The starting design is a 67-residue helical minibinder directed at a DnaJ domain-containing protein from Blumeria. How it sits on this target is uncertain, because the modelling does not settle on a reliable placement.

Target sequence: MRMSFPRYISRGLDRTSCLQICGRCMTNSNPLSRGRNLATKTYYELFPETLKAGPPPAGTFHVDSRALRGEFLQLQAVSHPDRHAASAKGAAEAESAQINEAYSVLQNSLARAQYLLSLKGINVTADDMATPEPELLMEVMEVMEEIDETDSQDDLEKLRSVNSHKIKRSEDILEQAFGRDDWEDARRETIRLKYWTNIKNRINDLEYSGNAGEPRKCEDI

Starting binder sequence: MSEAGKREYKLKLRVQITVQLYQKWAATGGKDPAHEAEFRDFKPKYRAKMTDAERAEFDRRFNAATA

All structures and effects on binding described here are computed rather than measured, and they may be mistaken. Each design makes one replacement in the running best and is compared with it.

## Design 1: position 20

With leucine in place of Gln20, in the binder's first helix, predicted affinity is higher than for the starting design. The binder now takes up a defined position, with Leu20 resting against the target's Pro134. Glutamine and leucine are similar in size, but glutamine ends in a polar amide, whereas leucine is nonpolar. The proline ring offers a hydrocarbon surface, which probably favors leucine. This design becomes the running best.

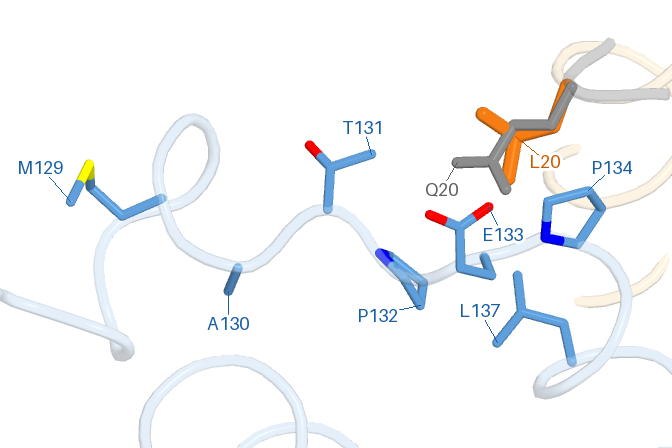
Leucine (orange) in place of binder Gln20 (gray), with target residues in blue, including Pro132, Pro134 and Leu137. Each close-up shows one of several predicted models, with close polar atoms joined by dashes; a bond that most other predictions lack is treated as absent in the text.

## Design 2: position 17

Phenylalanine in place of Ile17, about one turn earlier in the same binder helix, ranks far lower. Ile17 lies against the target's Leu137 and Met138, whereas the variant cannot be placed reliably. Both side chains are hydrophobic, so the likely difficulty is shape: a broad, rigid ring may not fit where the branched chain does. Ile17 stays.

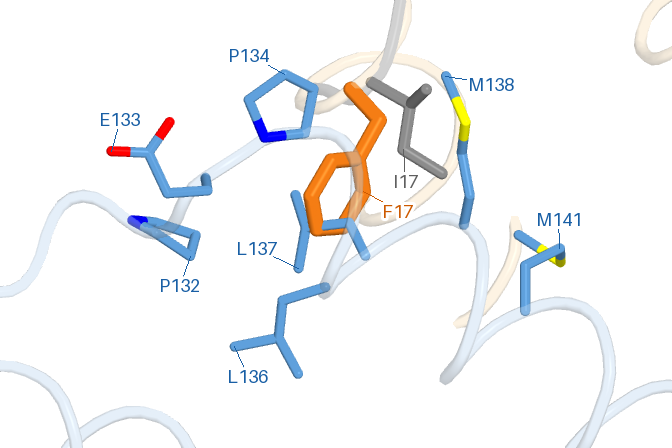
Phenylalanine in place of binder Ile17, overlaid on the earlier pose near target Leu137, Met138 and Met141.

## Design 3: position 20

When the binder carries histidine in place of Leu20, predicted affinity decreases sharply. Leucine's contact with the target's Pro134 gives way to an uncertain arrangement of the two chains. Histidine is polar, like the original glutamine, and also flat and rigid, so it plausibly makes a poor partner for this small nonpolar surface. The running best keeps Leu20.

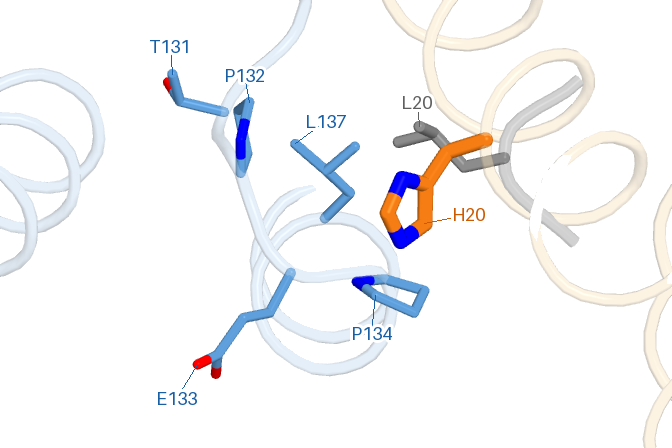
Histidine in place of binder Leu20, near target Pro132, Pro134 and Leu137.

## Design 4: position 24

With tyrosine in place of Lys24, farther along the binder's first helix, the modelled interface deteriorates. Lys24 forms a salt bridge with the target's Glu135, while the tyrosine variant has no dependable binding geometry. Tyrosine can donate a hydrogen bond but has no positive charge to pair with a carboxylate, which suggests that charge helps locate this end of the helix. The replacement is dropped.

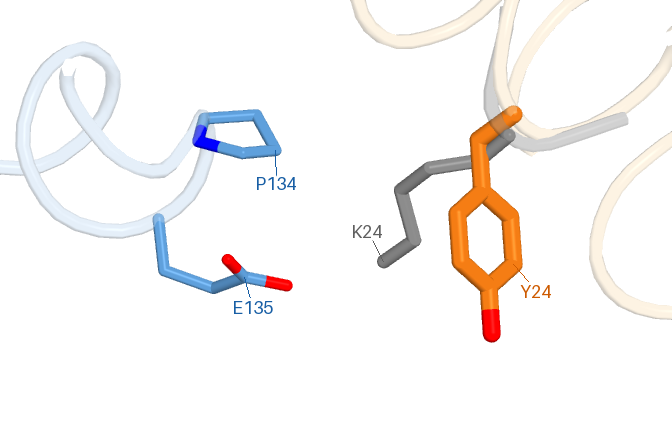
Tyrosine in place of binder Lys24, overlaid on the earlier pose beside target Pro134 and Glu135.

## Design 5: position 17

Valine in place of the binder's Ile17 gives lower predicted affinity. Isoleucine reaches the target's Leu137 and Met138, but with valine the binder's position becomes uncertain. Valine keeps the branching and nonpolar character while losing one carbon, so it may fall short of these partners. The penalty is smaller than for phenylalanine, and together the two results suggest a close requirement for size. Ile17 is retained.

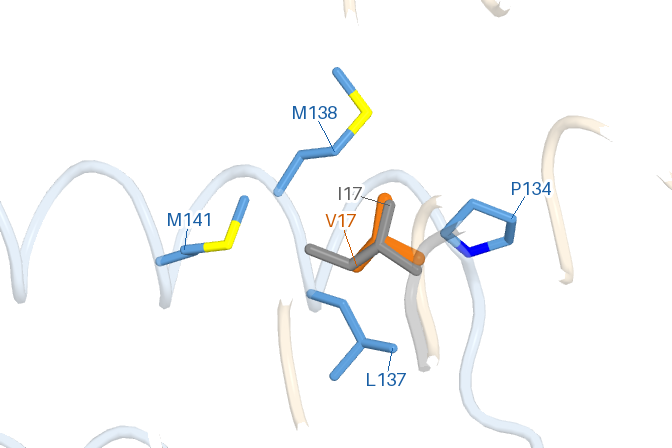
Valine in place of binder Ile17, with target Pro134, Leu137, Met138 and Met141.

## Design 6: position 49

With threonine in place of Lys49, in a binder loop, predicted affinity is essentially unchanged. Lysine only grazes the target's Glu145, and threonine makes no persistent contact. Although the binder shifts on the target, giving up such a marginal interaction seems to cost little. The running best keeps its lysine.

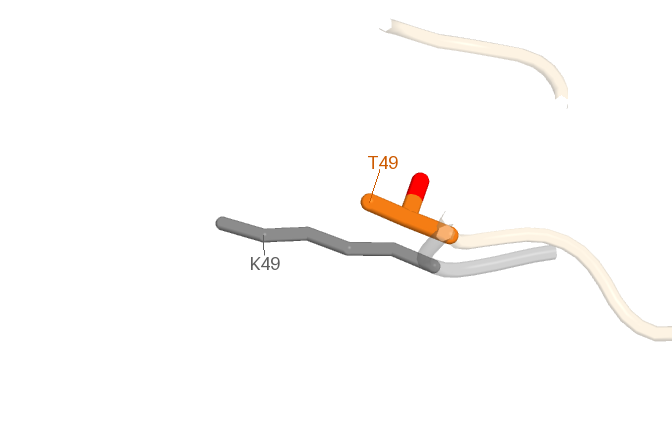
Threonine in place of binder Lys49, with the old binder overlaid on the new pose and no target residue near enough to draw.

## Design 7: position 17

Glutamate in place of the binder's Ile17 makes the modelled interface deteriorate severely. Where isoleucine meets the target's Leu137 and Met138, the variant yields no trustworthy placement. Burying a carboxylate against these side chains would strip away its water without supplying a positive partner, a likely reason for the large penalty. Isoleucine again stays.

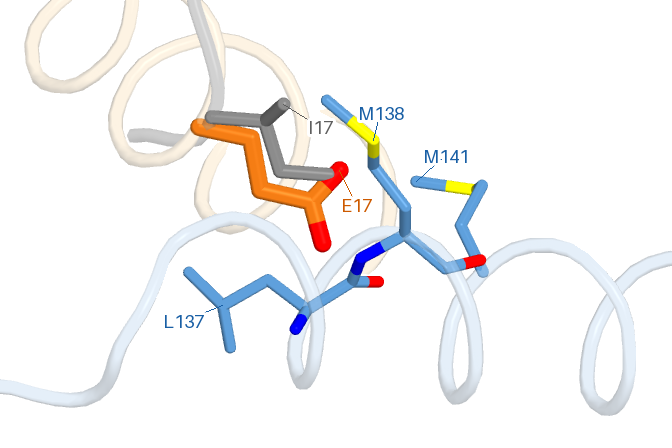
Glutamate in place of binder Ile17, overlaid on the earlier pose beside target Leu137, Met138 and Met141.

## Design 8: position 24

With arginine in place of the binder's Lys24, predicted affinity increases greatly. Arginine preserves the salt bridge to the target's Glu135 and also lies against Pro134. The binder shifts, bringing its Met1, Lys6 and Leu20 into contact with the target's Arg202, Asp148 and Pro132, respectively. Arginine's longer reach and flat, charged tip probably let it pair with the acid while covering the proline, although the contacts gained elsewhere may share in the effect. This design becomes the running best.

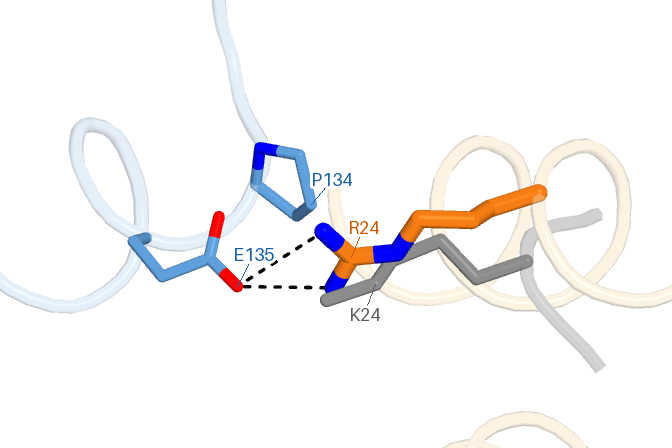
Arginine in place of binder Lys24, beside target Pro134 and Glu135.

## Design 9: position 9

Serine in place of Tyr9, in the binder's first helix, ranks about the same. Tyrosine touches the target's Met144 and Asp148, forming hydrogen bonds to Asp148 and to the backbone of Met144. The much smaller serine has no lasting contact with the target. The contacts do not explain why this loss costs so little. Tyr9 remains.

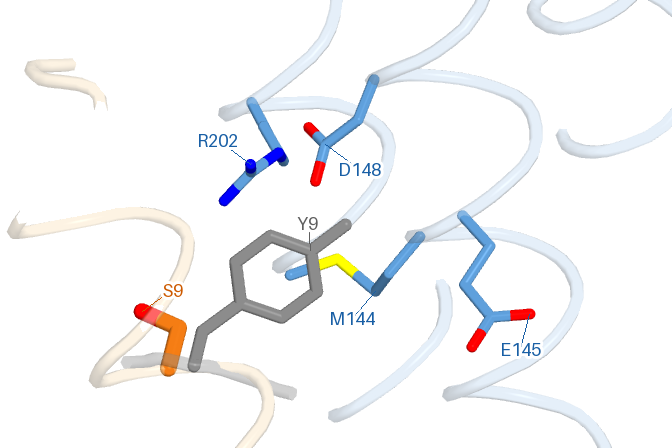
Serine in place of binder Tyr9, with target Met144, Glu145, Asp148 and Arg202.

## Design 10: position 20

With tyrosine in place of the binder's Leu20, predicted affinity is far lower. Leucine now rests on both Pro132 and Pro134 of the target, whereas the tyrosine variant has no well-defined position. Its large ring and hydroxyl may be hard to accommodate there. Taken with glutamine and histidine, this points to a preference for a compact aliphatic side chain, and Leu20 is kept.

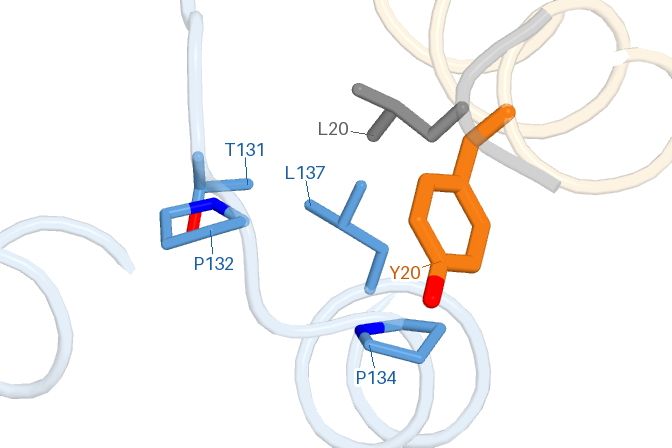
Tyrosine in place of binder Leu20, near target Thr131, Pro132, Pro134 and Leu137.

## Design 11: position 9

Glutamate in place of the binder's Tyr9 leaves predicted affinity about level. Glutamate still touches the target's Met144, and it trades tyrosine's hydrogen bonds and Asp148 contact for a salt bridge to the target's Arg202. Elsewhere, binder Lys49 gains a salt bridge to target Glu145, while binder Met1 leaves Arg202. These changes may offset one another, but the serine result suggests that position 9 is simply tolerant. The replacement is not carried forward.

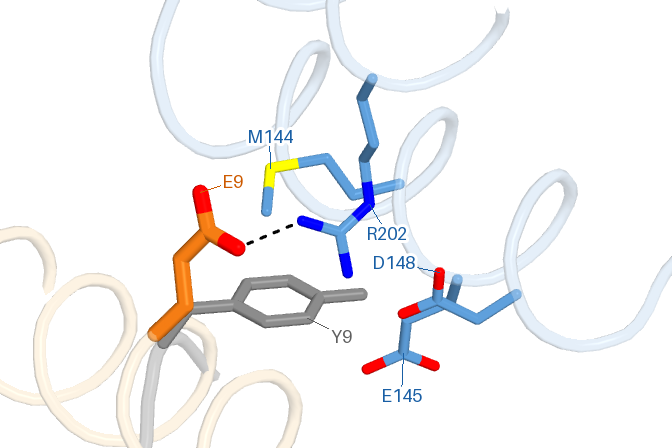
Glutamate in place of binder Tyr9, with target Met144, Glu145, Asp148 and Arg202.

## Design 12: position 6

With tryptophan in place of Lys6, early in the binder's first helix, the modelled interface improves. Lysine touches only the target's Asp148. Tryptophan spreads across Met144, Asp148 and Arg202 and forms a hydrogen bond to Asp148. Its indole combines a broad face with a hydrogen-bond donor, which plausibly suits this mixed nonpolar and charged surface.

The binder also shifts. Its Met1 exchanges contact with target Arg202 for a backbone hydrogen bond to Asp205, its Glu3 forms a salt bridge with Arg202, and its Tyr9 gains a hydrogen bond to target Asn198. Binder Leu20 loses contact with target Pro132. This design becomes the running best.

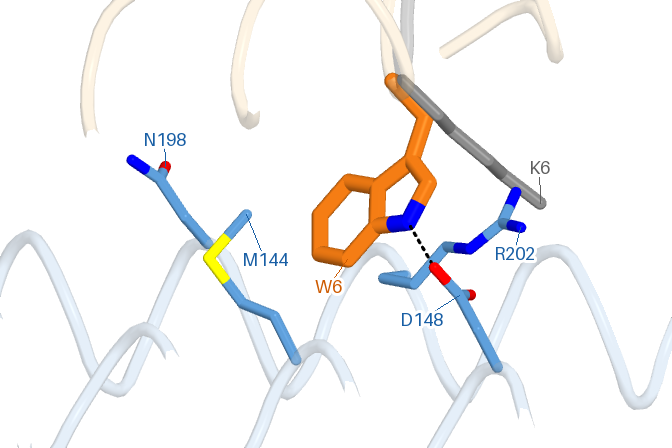
Tryptophan in place of binder Lys6, with the old binder overlaid on the new pose near target Met144, Asp148, Asn198 and Arg202.

## Design 13: position 24

Isoleucine in place of the binder's Arg24 ranks lower. In the running best, arginine forms salt bridges with the target's Glu133 and Glu135 and leans on Pro134. Isoleucine keeps only the proline contact. Elsewhere, target Glu145 loses its close contact with binder Tyr46 and gains one with Lys49. As with tyrosine at position 24, the missing positive charge is the likely cause of the decline. Arg24 stays.

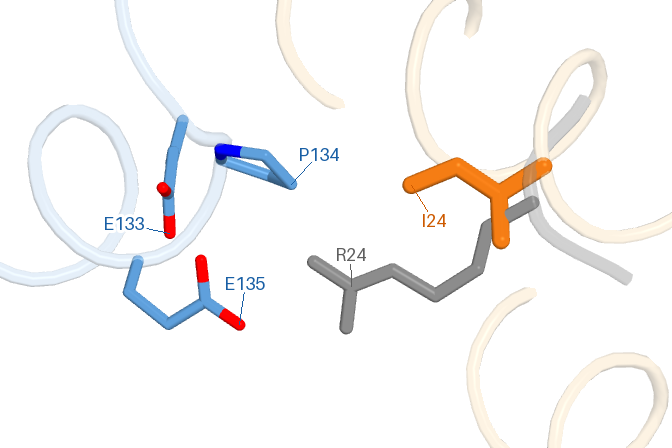
Isoleucine in place of binder Arg24, beside target Glu133, Pro134 and Glu135.

## Design 14: position 10

With phenylalanine in place of Lys10, in the binder's first helix, predicted affinity hardly changes. Lysine lies along the target's Met144 and forms salt bridges with Glu145 and Asp148, whereas phenylalanine contacts Met141, Met144 and Arg202. Binder Lys49 settles against Glu145, but binder Trp6 and Tyr9 lose Met144, and binder Leu13 loses target Val140. The new contacts appear roughly to balance those given up. Lys10 is retained.

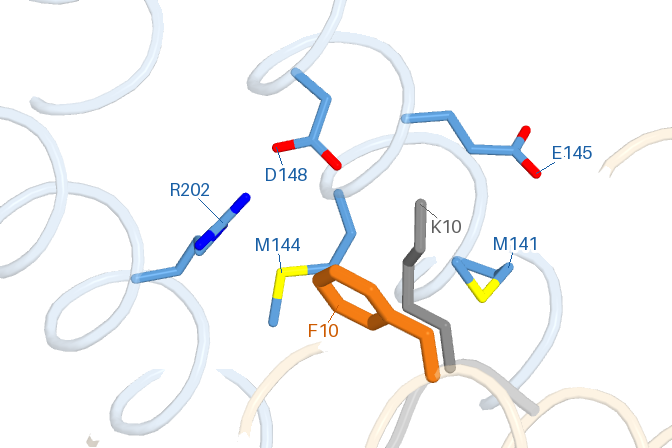
Phenylalanine in place of binder Lys10, with target Met141, Met144, Glu145, Asp148 and Arg202.

## Design 15: position 46

Arginine in place of Tyr46, in a binder loop, ranks about level with the running best. Tyrosine touches the target's Met141 and Glu145 and forms a hydrogen bond to Glu142. Arginine engages only Glu145, lying against it and forming a salt bridge. The binder's Lys10, Leu20 and Lys49 gain contacts with the target's Asp148, Thr131 and Glu145, respectively, while binder Lys45 loses its salt bridge to Glu142. The exchange seems to bring no net benefit, and Tyr46 stays.

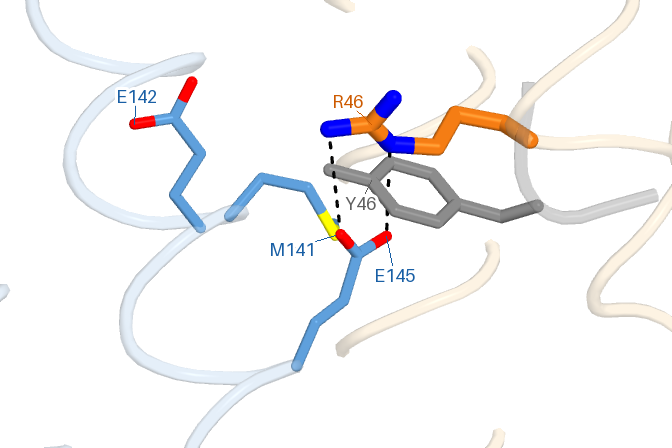
Arginine in place of binder Tyr46, near target Met141, Glu142 and Glu145.

## Design 16: position 3

With lysine in place of Glu3, near the start of the binder's first helix, predicted affinity is much the same. Glutamate forms a salt bridge with the target's Arg202, while lysine finds no consistent partner. Even charge reversal is tolerated, perhaps because water competes for ion pairs at the edge of an interface and a flexible lysine can turn away. Glu3 is kept.

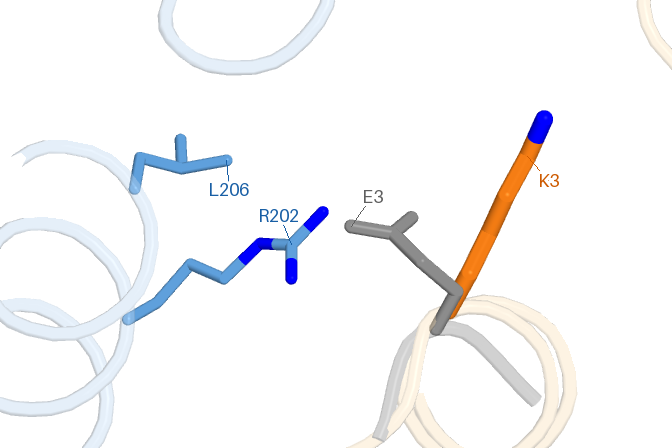
Lysine in place of binder Glu3, with target Arg202 and Leu206.

## What the predictions favor

The overall best is design 12, which carries tryptophan in place of Lys6, leucine in place of Gln20 and arginine in place of Lys24. It ranks far higher than the starting design, and its interface is predicted with confidence.

Final binder sequence: MSEAGWREYKLKLRVQITVLLYQRWAATGGKDPAHEAEFRDFKPKYRAKMTDAERAEFDRRFNAATA

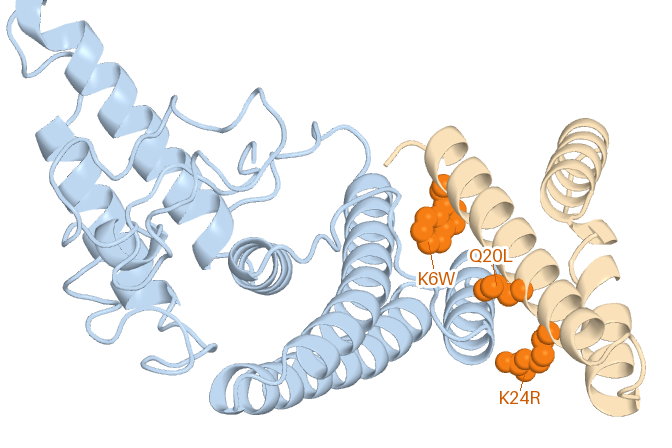
The final complex, with the target in pale blue, the binder in pale orange and the side chains that differ from the start as orange spheres.

The predictions favor a binder helix that lays a nonpolar face along the target's Pro134, Leu137, Met138 and Met141. Binder position 17 does best with isoleucine, ahead of the smaller, aromatic and charged alternatives tried, and position 20 does best with leucine. The binder's Leu13, Leu21 and Phe42 also meet this surface, although no replacement tests their importance.

At one end of that face, binder position 24 favors a positive side chain, especially arginine, which reaches the target's Glu133 and Glu135 while covering Pro134. At the other, position 6 favors tryptophan over lysine against the target's Met144, Asp148 and Arg202. Binder positions 3, 9, 10, 46 and 49 tolerate the replacements tried, so a modelled hydrogen bond or salt bridge does not by itself mark a residue as essential. For higher predicted affinity, the choices to avoid are aromatic rings or polar groups at positions 17 and 20, a shorter side chain at 17, and loss of the positive charge at 24.